# Substitutions at a nanobody interface with lhpH

The target is trans-3-hydroxy-L-proline dehydratase (lhpH) from Colwellia psychrerythraea.

Target sequence: MTKNIAQAAVKFEQWQPKIEQESYLTINSLECHTGGEPLRIITSGFPVLKGNTILAKANDCKQNYDQLRRALMFEPRGHADMYGAIITDAERDDSHFGAVFIHNEGYSSMCGHAVIALTKTAVESGVVARTGDVTQVVIDVPCGQIYAMAYSHNNVVKHVSFQCVPSFVYAKDQQVEVDGIGMVQFDIAYGGAFYAYVQASSLGLSLVPEQQEKLIAYGRKIKQAIIPQFEINHPTTAELSFLYGVIFIDDSPNQDVHSRNVCIFADGELDRSPTGSGVSGRIALHHAKQQIVLNETITIESILASSFSVRAIETVCFAGFDAVIPEVTGDAYVCGKGQWFINAEDPLKYGFLLR

Starting nanobody, numbered sequentially along the chain: QVQLVESGGGLVQAGGSLRLSCAASRYDFDQYAMAWFRRAPGKEREFVAAISEKGGKTYYADSVKGRFTISRDHAKNTVSLQMNSLRPEDTAVYYCAIKYGFGYDSTPDQYIYWGQGTRVTVSA

The two are predicted to dock like this:
């Protein structure tokens, strides 16, 4: 029992919706972050999504409940660059559960920082029974089935690893003229999404929080310049045939890590984490450039100096591409529990963004 | 998936009463409005009654108002329709349906899960 901070606080804490007089929706969540990137795990109160696959459930949400995505991702319940996962039943018999990924700009097929947070919380909540210091969690996501490993010490999950999709180089040594910036050189790689990789120092950029507005502005401009000049075709899945974002790369002041990443994705969202699909594409680039060997682990920092570790664990041929299978490792923290009210009479009930 | 199971249908004489029940499986449905629709032979589904997601408001078609009462029990995940003063024109298959969110809708398009129905026959 938590002691109240004042006598009046007792009555504030006892507030309840007036359900006989007003109509409320109540949605519950676990609040997490992975390397600083938020994950709102929606656990109850959200509509049951239709569909036999996670992708079909995501489409049902987009078509029929997108206003609820906005209510939970936008202000005042969320914020700019907010991210979430809706827990669903598994699509496959050998998976533990399913997840639909949501964010400010819409929906994602895969999200590494979300997999890390979901895996930690699934083990710590007992959704998946522990099998010792290492517990496997199997999650159905829109792009497929994810196998993750939770590494525990004294019943606390300390870090999570997962195998990513076949990751490959799409194009190397490209360049584009960008209004207001000049000639920008880049590589394109796929690690669950297509990214353009750009050396930050070549553009006078520093990968520090103080430059977040400039990084976002440059990321948007570079993406807009590449799209009309470069055709992106996913070899097996037409819906994935688009440039998702720009990743700025630089050295790190920390001698114990390989480098730093900052991903500007979707429509100008900044990933606070090193970006799981981004480091997956990077490891494919480094392998193709003979800069690393299989099973060589590198550690990549985010703009917040949080880190993921990544290695290429095997090579595969994927639809004519020389690909690798990356393994990404990171840490997540639970930072809150939420109960969110959406009042039918609130003119701002579905949220707003002031960026 | 949510499954809805209706019960309580049967044969009854005009002026009699029946109580229909609809049980929802798997999910706490206090975020869902619940409704009864019916389909008479050769006709389209028509709205009968609805109850709001929290149970605070009820709605009735004009043809049943004053004779039918909808209620819900959140602890048992059930909704009930008490049908009194039954008439031969009440003869139909009765369907339970649910929709997420606020309010009610008298059209079937907004309801996302449906039961298979329970037959009510009112003899003259």
């Amino acid at each position: 029992m938590t002691k109240n901070i004042a006598q009046a606080a007792v009555k504030f804490e006892q507030w309840q919706p007036k359900i006989e007089q007003e109509s409320y929706l109540t949605i519950n969540s676990l609040e997490c972050h992975t390397g600083g990137e938020p994950l709102r795990i929606i656990t109850s109160g959200f509509p049951v999504l239709k569909g036999n696959t996670i992708l079909a459930k995501a489409n049902d949400c987009k078509q029929n409940y997108d206003q609820l995505r906005r209510a939970l991702m936008f202000e005042p319940r969320g914020h700019a660059d907010m991210y979430g996962a809706i827990i669903t039943d598994a699509e496959r018999d050998d998976s533990h559960f399913g997840a639909v990924f949501i964010h400010n700009e819409g929906y994602s097929s895969m999200c590494g920082h979300a997999v890390i947070a979901l895996t930690k919380t699934a083990v710590e909540s007992g959704v998946v029974a522990r099998t010792g210091d290492v517990t496997q969690v199997v999650i159905d996501v829109p792009c497929g089935q994810i196998y993750a490993m939770a590494y525990s010490h004294n019943n606390v999950v300390k870090h999570v690893s997962f195998q990513c999709v076949p990751s490959f180089v799409y194009a190397k040594d490209q360049q584009v003229e960008v209004d207001g910036i000049g000639m920008v050189q880049f590589d394109i790689a796929y690690g669950g999404a297509f990214y353009a990789y750009v050396q930050a120092s070549s553009l006078g950029l520093s990968l520090v929080p103080e430059q977040q507005e400039k990084l976002i502005a440059y990321g948007r401009k570079i993406k807009q310049a590449i799209i009309p000049q470069f055709e992106i075709n996913h070899p097996t899945t037409a819906e994935l045939s688009f440039l998702y974002g720009v990743i700025f790369i630089d050295d790190s002041p920390n001698q114990d890590v390989h480098s730093r990443n900052v991903c500007i994705f979707a429509d100008g969202e900044l990933d606070r984490s090193p970006t799981g699909s981004g480091v997956s594409g990077r490891i494919a680039l480094h392998h193709a450039k003979q800069q690393i060997v299989l099973n060589e682990t590198i550690t990549i920092e985010s703009i917040l100096a949080s880190s993921f570790s990544v290695r290429a664990i095997e090579t595969v041929c994927f639809a004519g591409f020389d690909a690798v299978i990356p393994e990404v490792t990171g840490d997540a923290y639970v930072c809150g529990k939420g109960q969110w009210f959406i009042n039918a009479e609130d003119p701002l009930k579905y949220g707003f963004l002031l960026r | 998936q949510v499954q809805l199971v209706e019960s309580g249908g049967g044969l009854v004489q005009a002026g009699g009463s029946l109580r229909l029940s609809c049980a929802a499986s798997r999910y706490d449905f206090d975020q869902y409005a619940m409704a009864w629709f019916r389909r008479a032979p050769g006709k389209e589904r028509e709205f009968v009654a609805a109850i709001s997601e929290k149970g605070g408001k009820t709605y009735y078609a004009d043809s049943v108002k004053g004779r039918f009462t909808i209620s819900r029990d959140h602890a048992k995940n059930t909704v009930s329709l008490q049908m009194n003063s039954l008439r031969p024109e009440d003869t139909a298959v009765y369907y339970c349906a649910i929709k997420y969110g606020f309010g009610y809708d008298s059209t079937p398009d907004q309801y996302i899960y449906w039961g298979q129905g329970t037959r009510v026959t009112v003899s003259a």

All structures here are computational predictions, and every outcome is calculated from the modelled interface rather than measured.

## The CDR3 aromatics and CDR2

Step 1 makes Y100V/F102T in the nanobody's CDR3, and the modelled interface deteriorates. In the starting design, Y100 lies against target L25, F46, P47, Y65 and L68 and hydrogen-bonds to the backbone of G45. Binder F102 meets target S23, Y24, L25, I342, A344 and K349. The variant cannot be placed reliably, perhaps because short, branched side chains cannot cover these largely nonpolar surfaces. The start remains the incumbent, the design on which the next step builds.

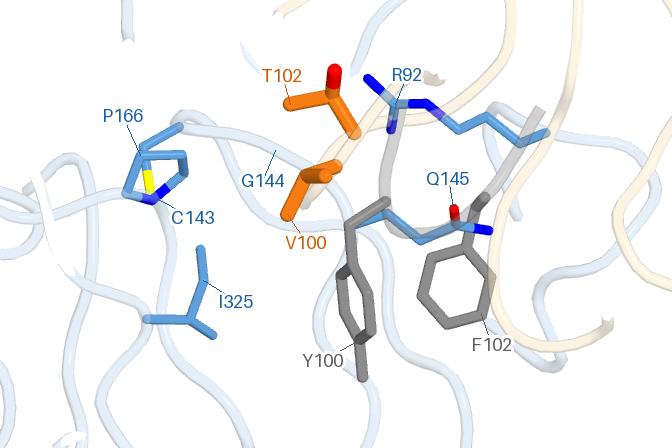
Y100V/F102T with the old binder overlaid on the new pose, showing old side chains in gray, new ones in orange and target residues, including R92, Q145 and I325, in blue. The close-ups each come from a single predicted structure, whose polar contacts are dashed; some don't hold up in repeat predictions, and the text doesn't count them.

With Y100I/F102L in step 2, the interface also deteriorates. These replacements are hydrophobic, yet the model finds no dependable arrangement for the complex. Ring shape or the tyrosine's bond to target G45 may therefore matter beyond hydrophobicity, and the incumbent stays.

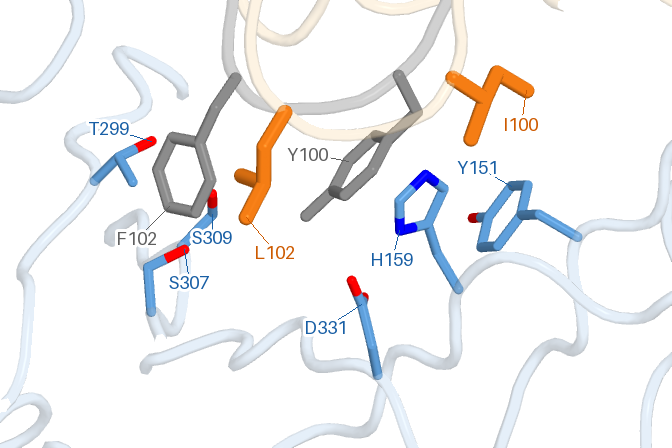
Y100I/F102L near target Y151, H159 and T299, with the old binder overlaid on the new pose.

Step 3 pairs K54N in CDR2 with F102Y and yields a poorer modelled interface. The incumbent's K54 rests against target I19. Asparagine shortens that side chain, while tyrosine adds a hydroxyl to a ring in partly nonpolar surroundings. Either could be costly, but the new placement is too uncertain to say, and neither is kept.

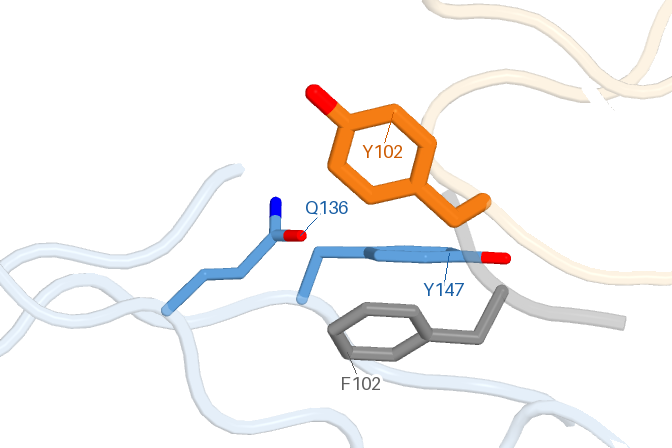
F102Y near target Q136 and Y147, with the old binder overlaid on the new pose.

Step 4 makes E53R/F102W, and the modelled interface improves. Binder E53 hydrogen-bonds to target S23, whereas R53 bonds to the backbone of E22 and Y24 and leans on L25. Binder W102 retains most of the phenylalanine's packing and adds a hydrogen bond to the target's S23 backbone. Both new side chains are donors that suit backbone carbonyls, a plausible reason for their joint gain.

Elsewhere, binder D28 reaches target G45, and binder S52 and the K54 backbone bond to target E22, although K54 leaves target I19. This variant becomes the incumbent.

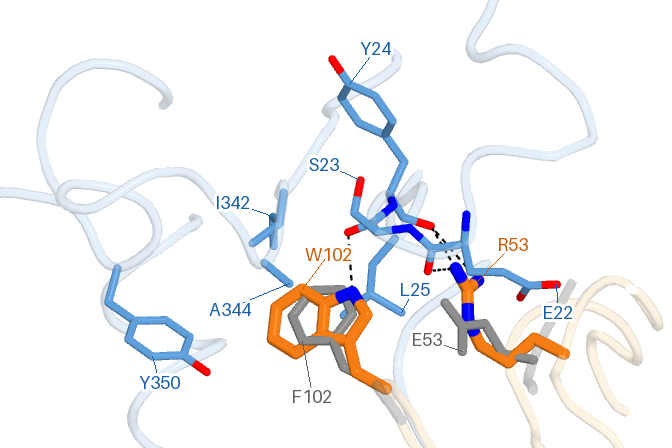
E53R/F102W among target E22, S23, Y24, L25, I342, A344 and Y350.

## Contacts around target L25, G45 and V48

Y32R/W102F, in step 5, makes the modelled interface deteriorate sharply. In the incumbent, Y32 of CDR1 bonds to the backbone of target V48, and W102 to that of target S23. The variant has no trustworthy pose. Since the start accommodates F102, suspicion falls on R32, though its effect is not isolated. Both substitutions are dropped.

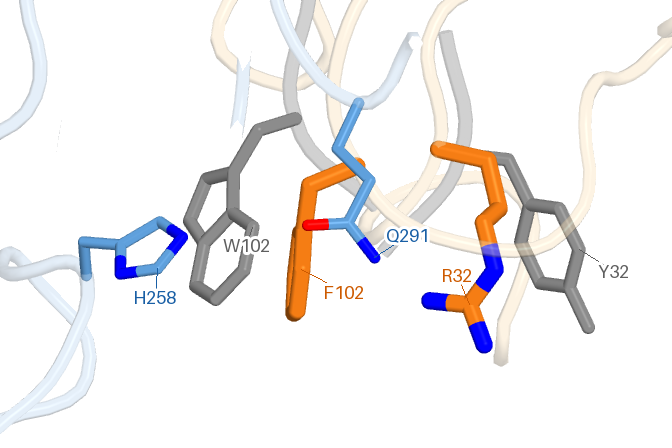
Y32R/W102F near target H258 and Q291, with the old binder superimposed on the new pose.

Step 6 makes Y100M alone, and the deterioration is large. Methionine is flexible and nonpolar, lacking the ring that lies among target L25, F46, P47, Y65 and L68 and the hydroxyl available to G45. The nanobody's position becomes uncertain, which suggests that Y100 acts as an anchor. The tyrosine stays.

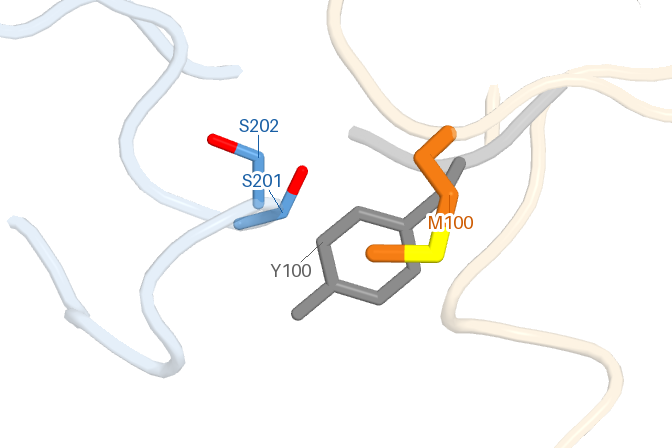
Y100M near target S201 and S202, with the old binder superimposed on the new pose.

In step 7, R53L/Y100M leaves the modelled interface far poorer than the incumbent's. Leucine cannot reproduce the arginine's side-chain bonds to the backbone of target E22 and Y24, and no reliable complex emerges. Because Y100M is so damaging alone, this rejected pair says little about position 53.

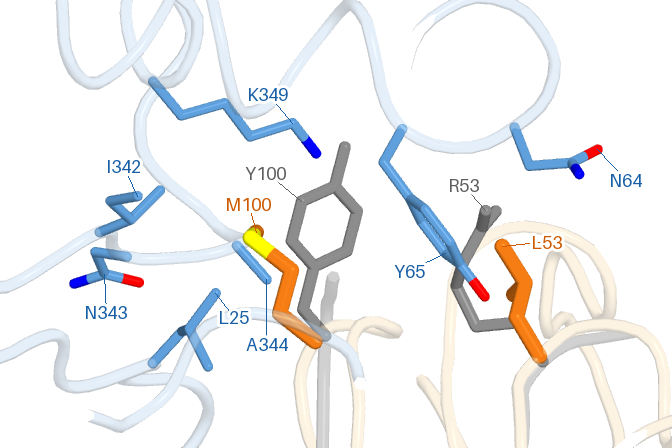
R53L/Y100M near target L25, Y65 and I342, with the old binder superimposed on the new pose.

## Facing target E22 and K50

Step 8 introduces K54T/I112D, and the modelled interface improves. Binder K54 bonds to target E22 through its backbone; T54 keeps the packing there and bonds through its side chain, a hydroxyl being a good partner for a carboxylate. In CDR3, I112 rests on target K50 and bonds to it through its backbone, while D112 only grazes target K50 and Y65. The contacts point toward threonine as the contributor, but the two are not tested separately. Both enter the incumbent.

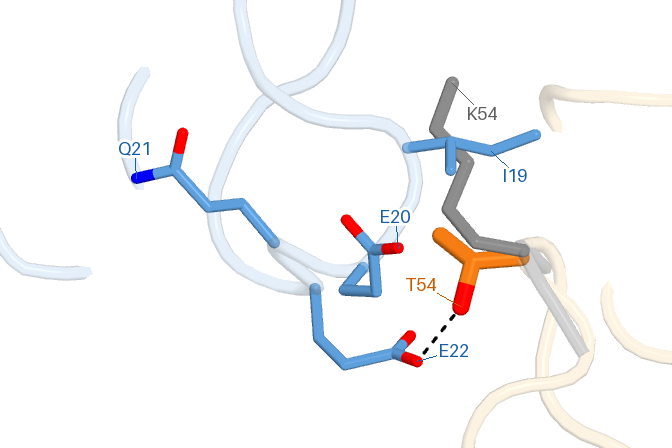
K54T beside target I19, E20, Q21 and E22.

A severe deterioration follows K57D in step 9. The incumbent's K57, in CDR2, lies against target E22. Aspartate reverses the charge beside that glutamate, so repulsion is a reasonable inference, although the variant's pose is too doubtful to confirm it. Lysine is retained.

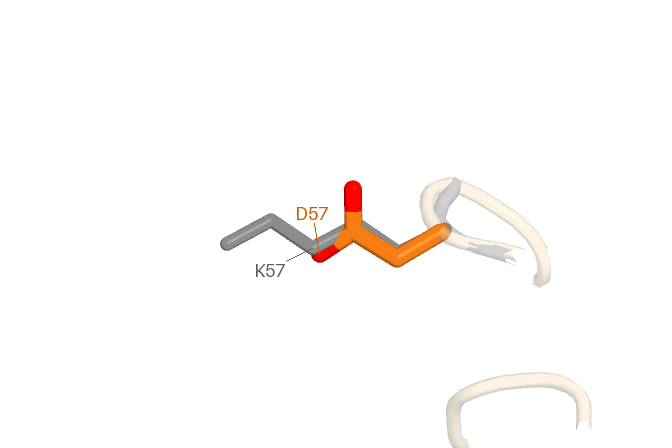
K57D with the old binder overlaid on the new pose and no target residue close enough to draw.

## CDR1 at target T26 and G45

Step 10 makes Q31I, and the modelled interface deteriorates. Binder Q31 hydrogen-bonds to the backbone of target T26 and G45. Isoleucine still touches G45 but has no polar group for those bonds, the likely cost. Binder Y100 also loses its packing with target F46, as does Y113 with target V48. New contacts from binder Q1 to target N52 and binder Y27 to target D89 do not compensate, and the incumbent stands.

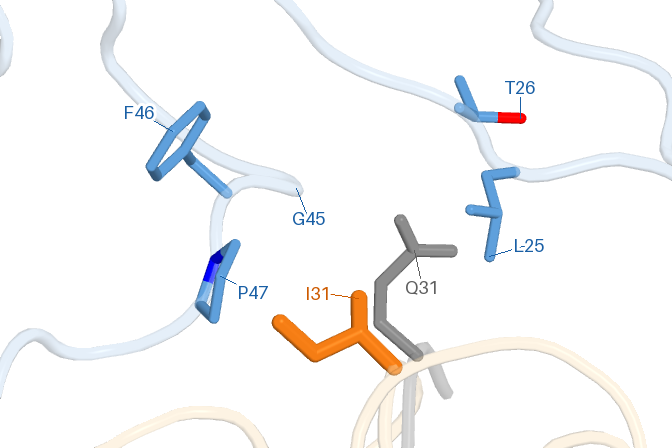
Q31I beside target L25, T26, G45, F46 and P47.

With Q31N in step 11, the modelled interface improves. Asparagine preserves the amide and its bonds to target T26 and G45, while its packing shifts from G45 to L25. The shorter side chain may hold those bonds with less conformational freedom to lose. Binder R53 also gains packing with target Y24. Binder Y27 gains target D89 and Y113 loses its V48 packing, but Q31I shares those changes, so they hardly explain the difference. N31 is carried forward.

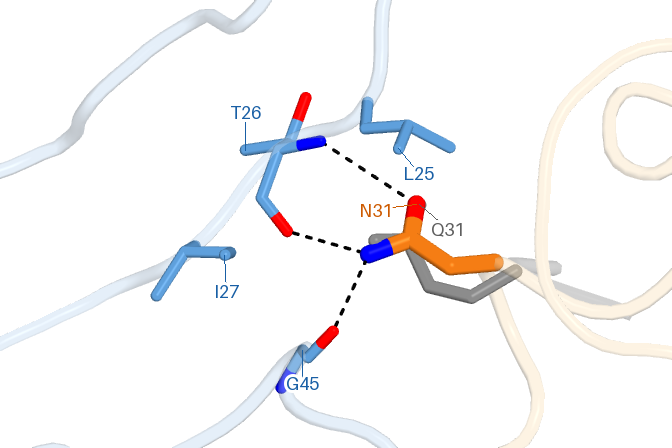
Q31N beside target L25, T26, I27 and G45.

## Across the three binding loops

Step 12 combines N31W/R53H, and the interface deteriorates greatly, with no credible placement of the nanobody. Tryptophan may be too bulky where N31 meets target L25, T26 and G45, and histidine may fall short of target Y24, whose backbone R53 engages. The effects cannot be separated, and both substitutions are discarded.

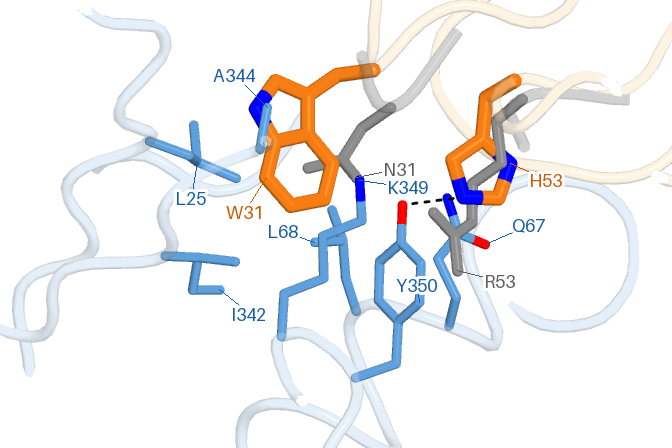
N31W/R53H near target L25, L68 and Y350, with the old binder overlaid on the new pose.

W102M in step 13 makes the modelled interface deteriorate. Methionine still meets target S23, L25 and A344, but gives up I342, K349, Y350 and the bond to the S23 backbone. This suggests that the indole's breadth and its NH group are useful here. Binder R26 gains a salt bridge to target D89, and binder Q1 moves its hydrogen bonding from target D89 to N52, without making up the loss. W102 stays.

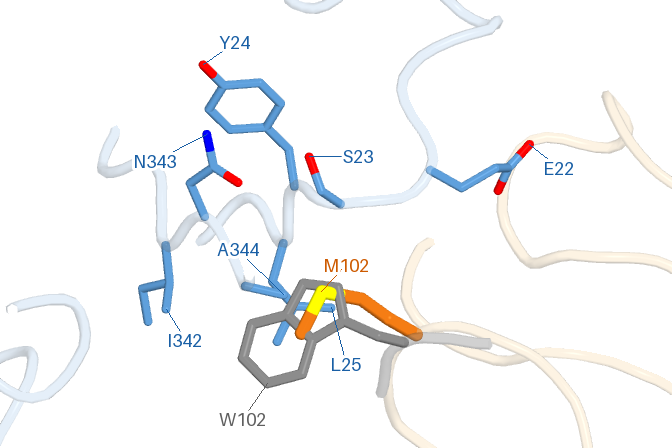
W102M among target residues including S23, L25, I342 and A344.

Step 14 makes N31Y/D112W, and the modelled interface deteriorates steeply. In the incumbent, N31 bonds to target T26 and G45, and the D112 backbone now bonds to target K50. Large rings could crowd either site, but the uncertain pose leaves the cause open. The incumbent is unchanged.

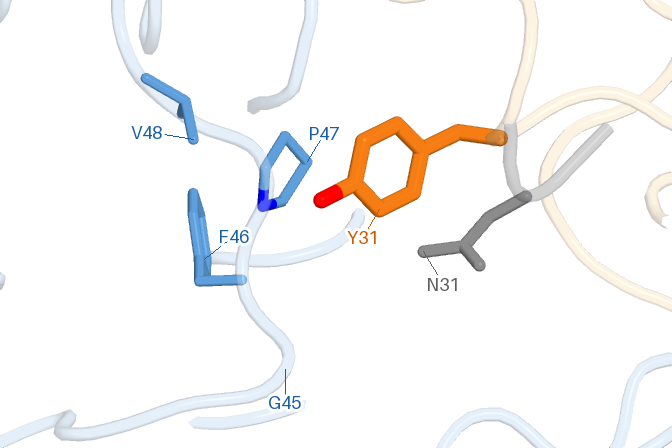
N31Y near target G45, F46, P47 and V48, with the old binder overlaid on the new pose.

## The whole interface

The best design is the incumbent from step 11, carrying Q31N/E53R/K54T/F102W/I112D. Its interface is confidently predicted and greatly improved over the start.

Final sequence: QVQLVESGGGLVQAGGSLRLSCAASRYDFDNYAMAWFRRAPGKEREFVAAISRTGGKTYYADSVKGRFTISRDHAKNTVSLQMNSLRPEDTAVYYCAIKYGWGYDSTPDQYDYWGQGTRVTVSA

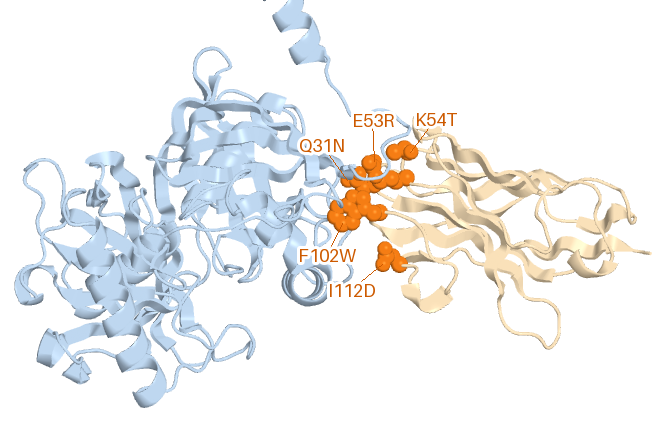
The final complex, with the target in pale blue, the binder in pale orange and side chains that differ from the start as orange spheres.

The predictions favor CDR3 aromatics that combine packing with hydrogen bonding. Tyrosine at binder position 100 covers target L25, F46, P47 and L68 and bonds to the G45 backbone. Tryptophan at 102 spans target L25, I342, A344, K349 and Y350 and bonds to the S23 backbone.

Around them, the models favor polar partners for the target's backbone: a compact amide at binder position 31 for T26 and G45, tyrosines at 32 and 113 for V48, and arginine at 53 for Y24. Target E22 is met by binder S52, T54 and K57, suggesting a preference for small hydroxyls and a nearby positive charge. Support for R53, T54 and D112 comes only from paired substitutions, and that for S52 and Y113 only from contacts.

The predictions disfavor methionine at 100 or 102, aspartate at 57 and isoleucine at 31. Less directly, the paired substitutions argue against replacing both CDR3 rings with smaller side chains, placing arginine at 32, or putting a bulky aromatic at 31.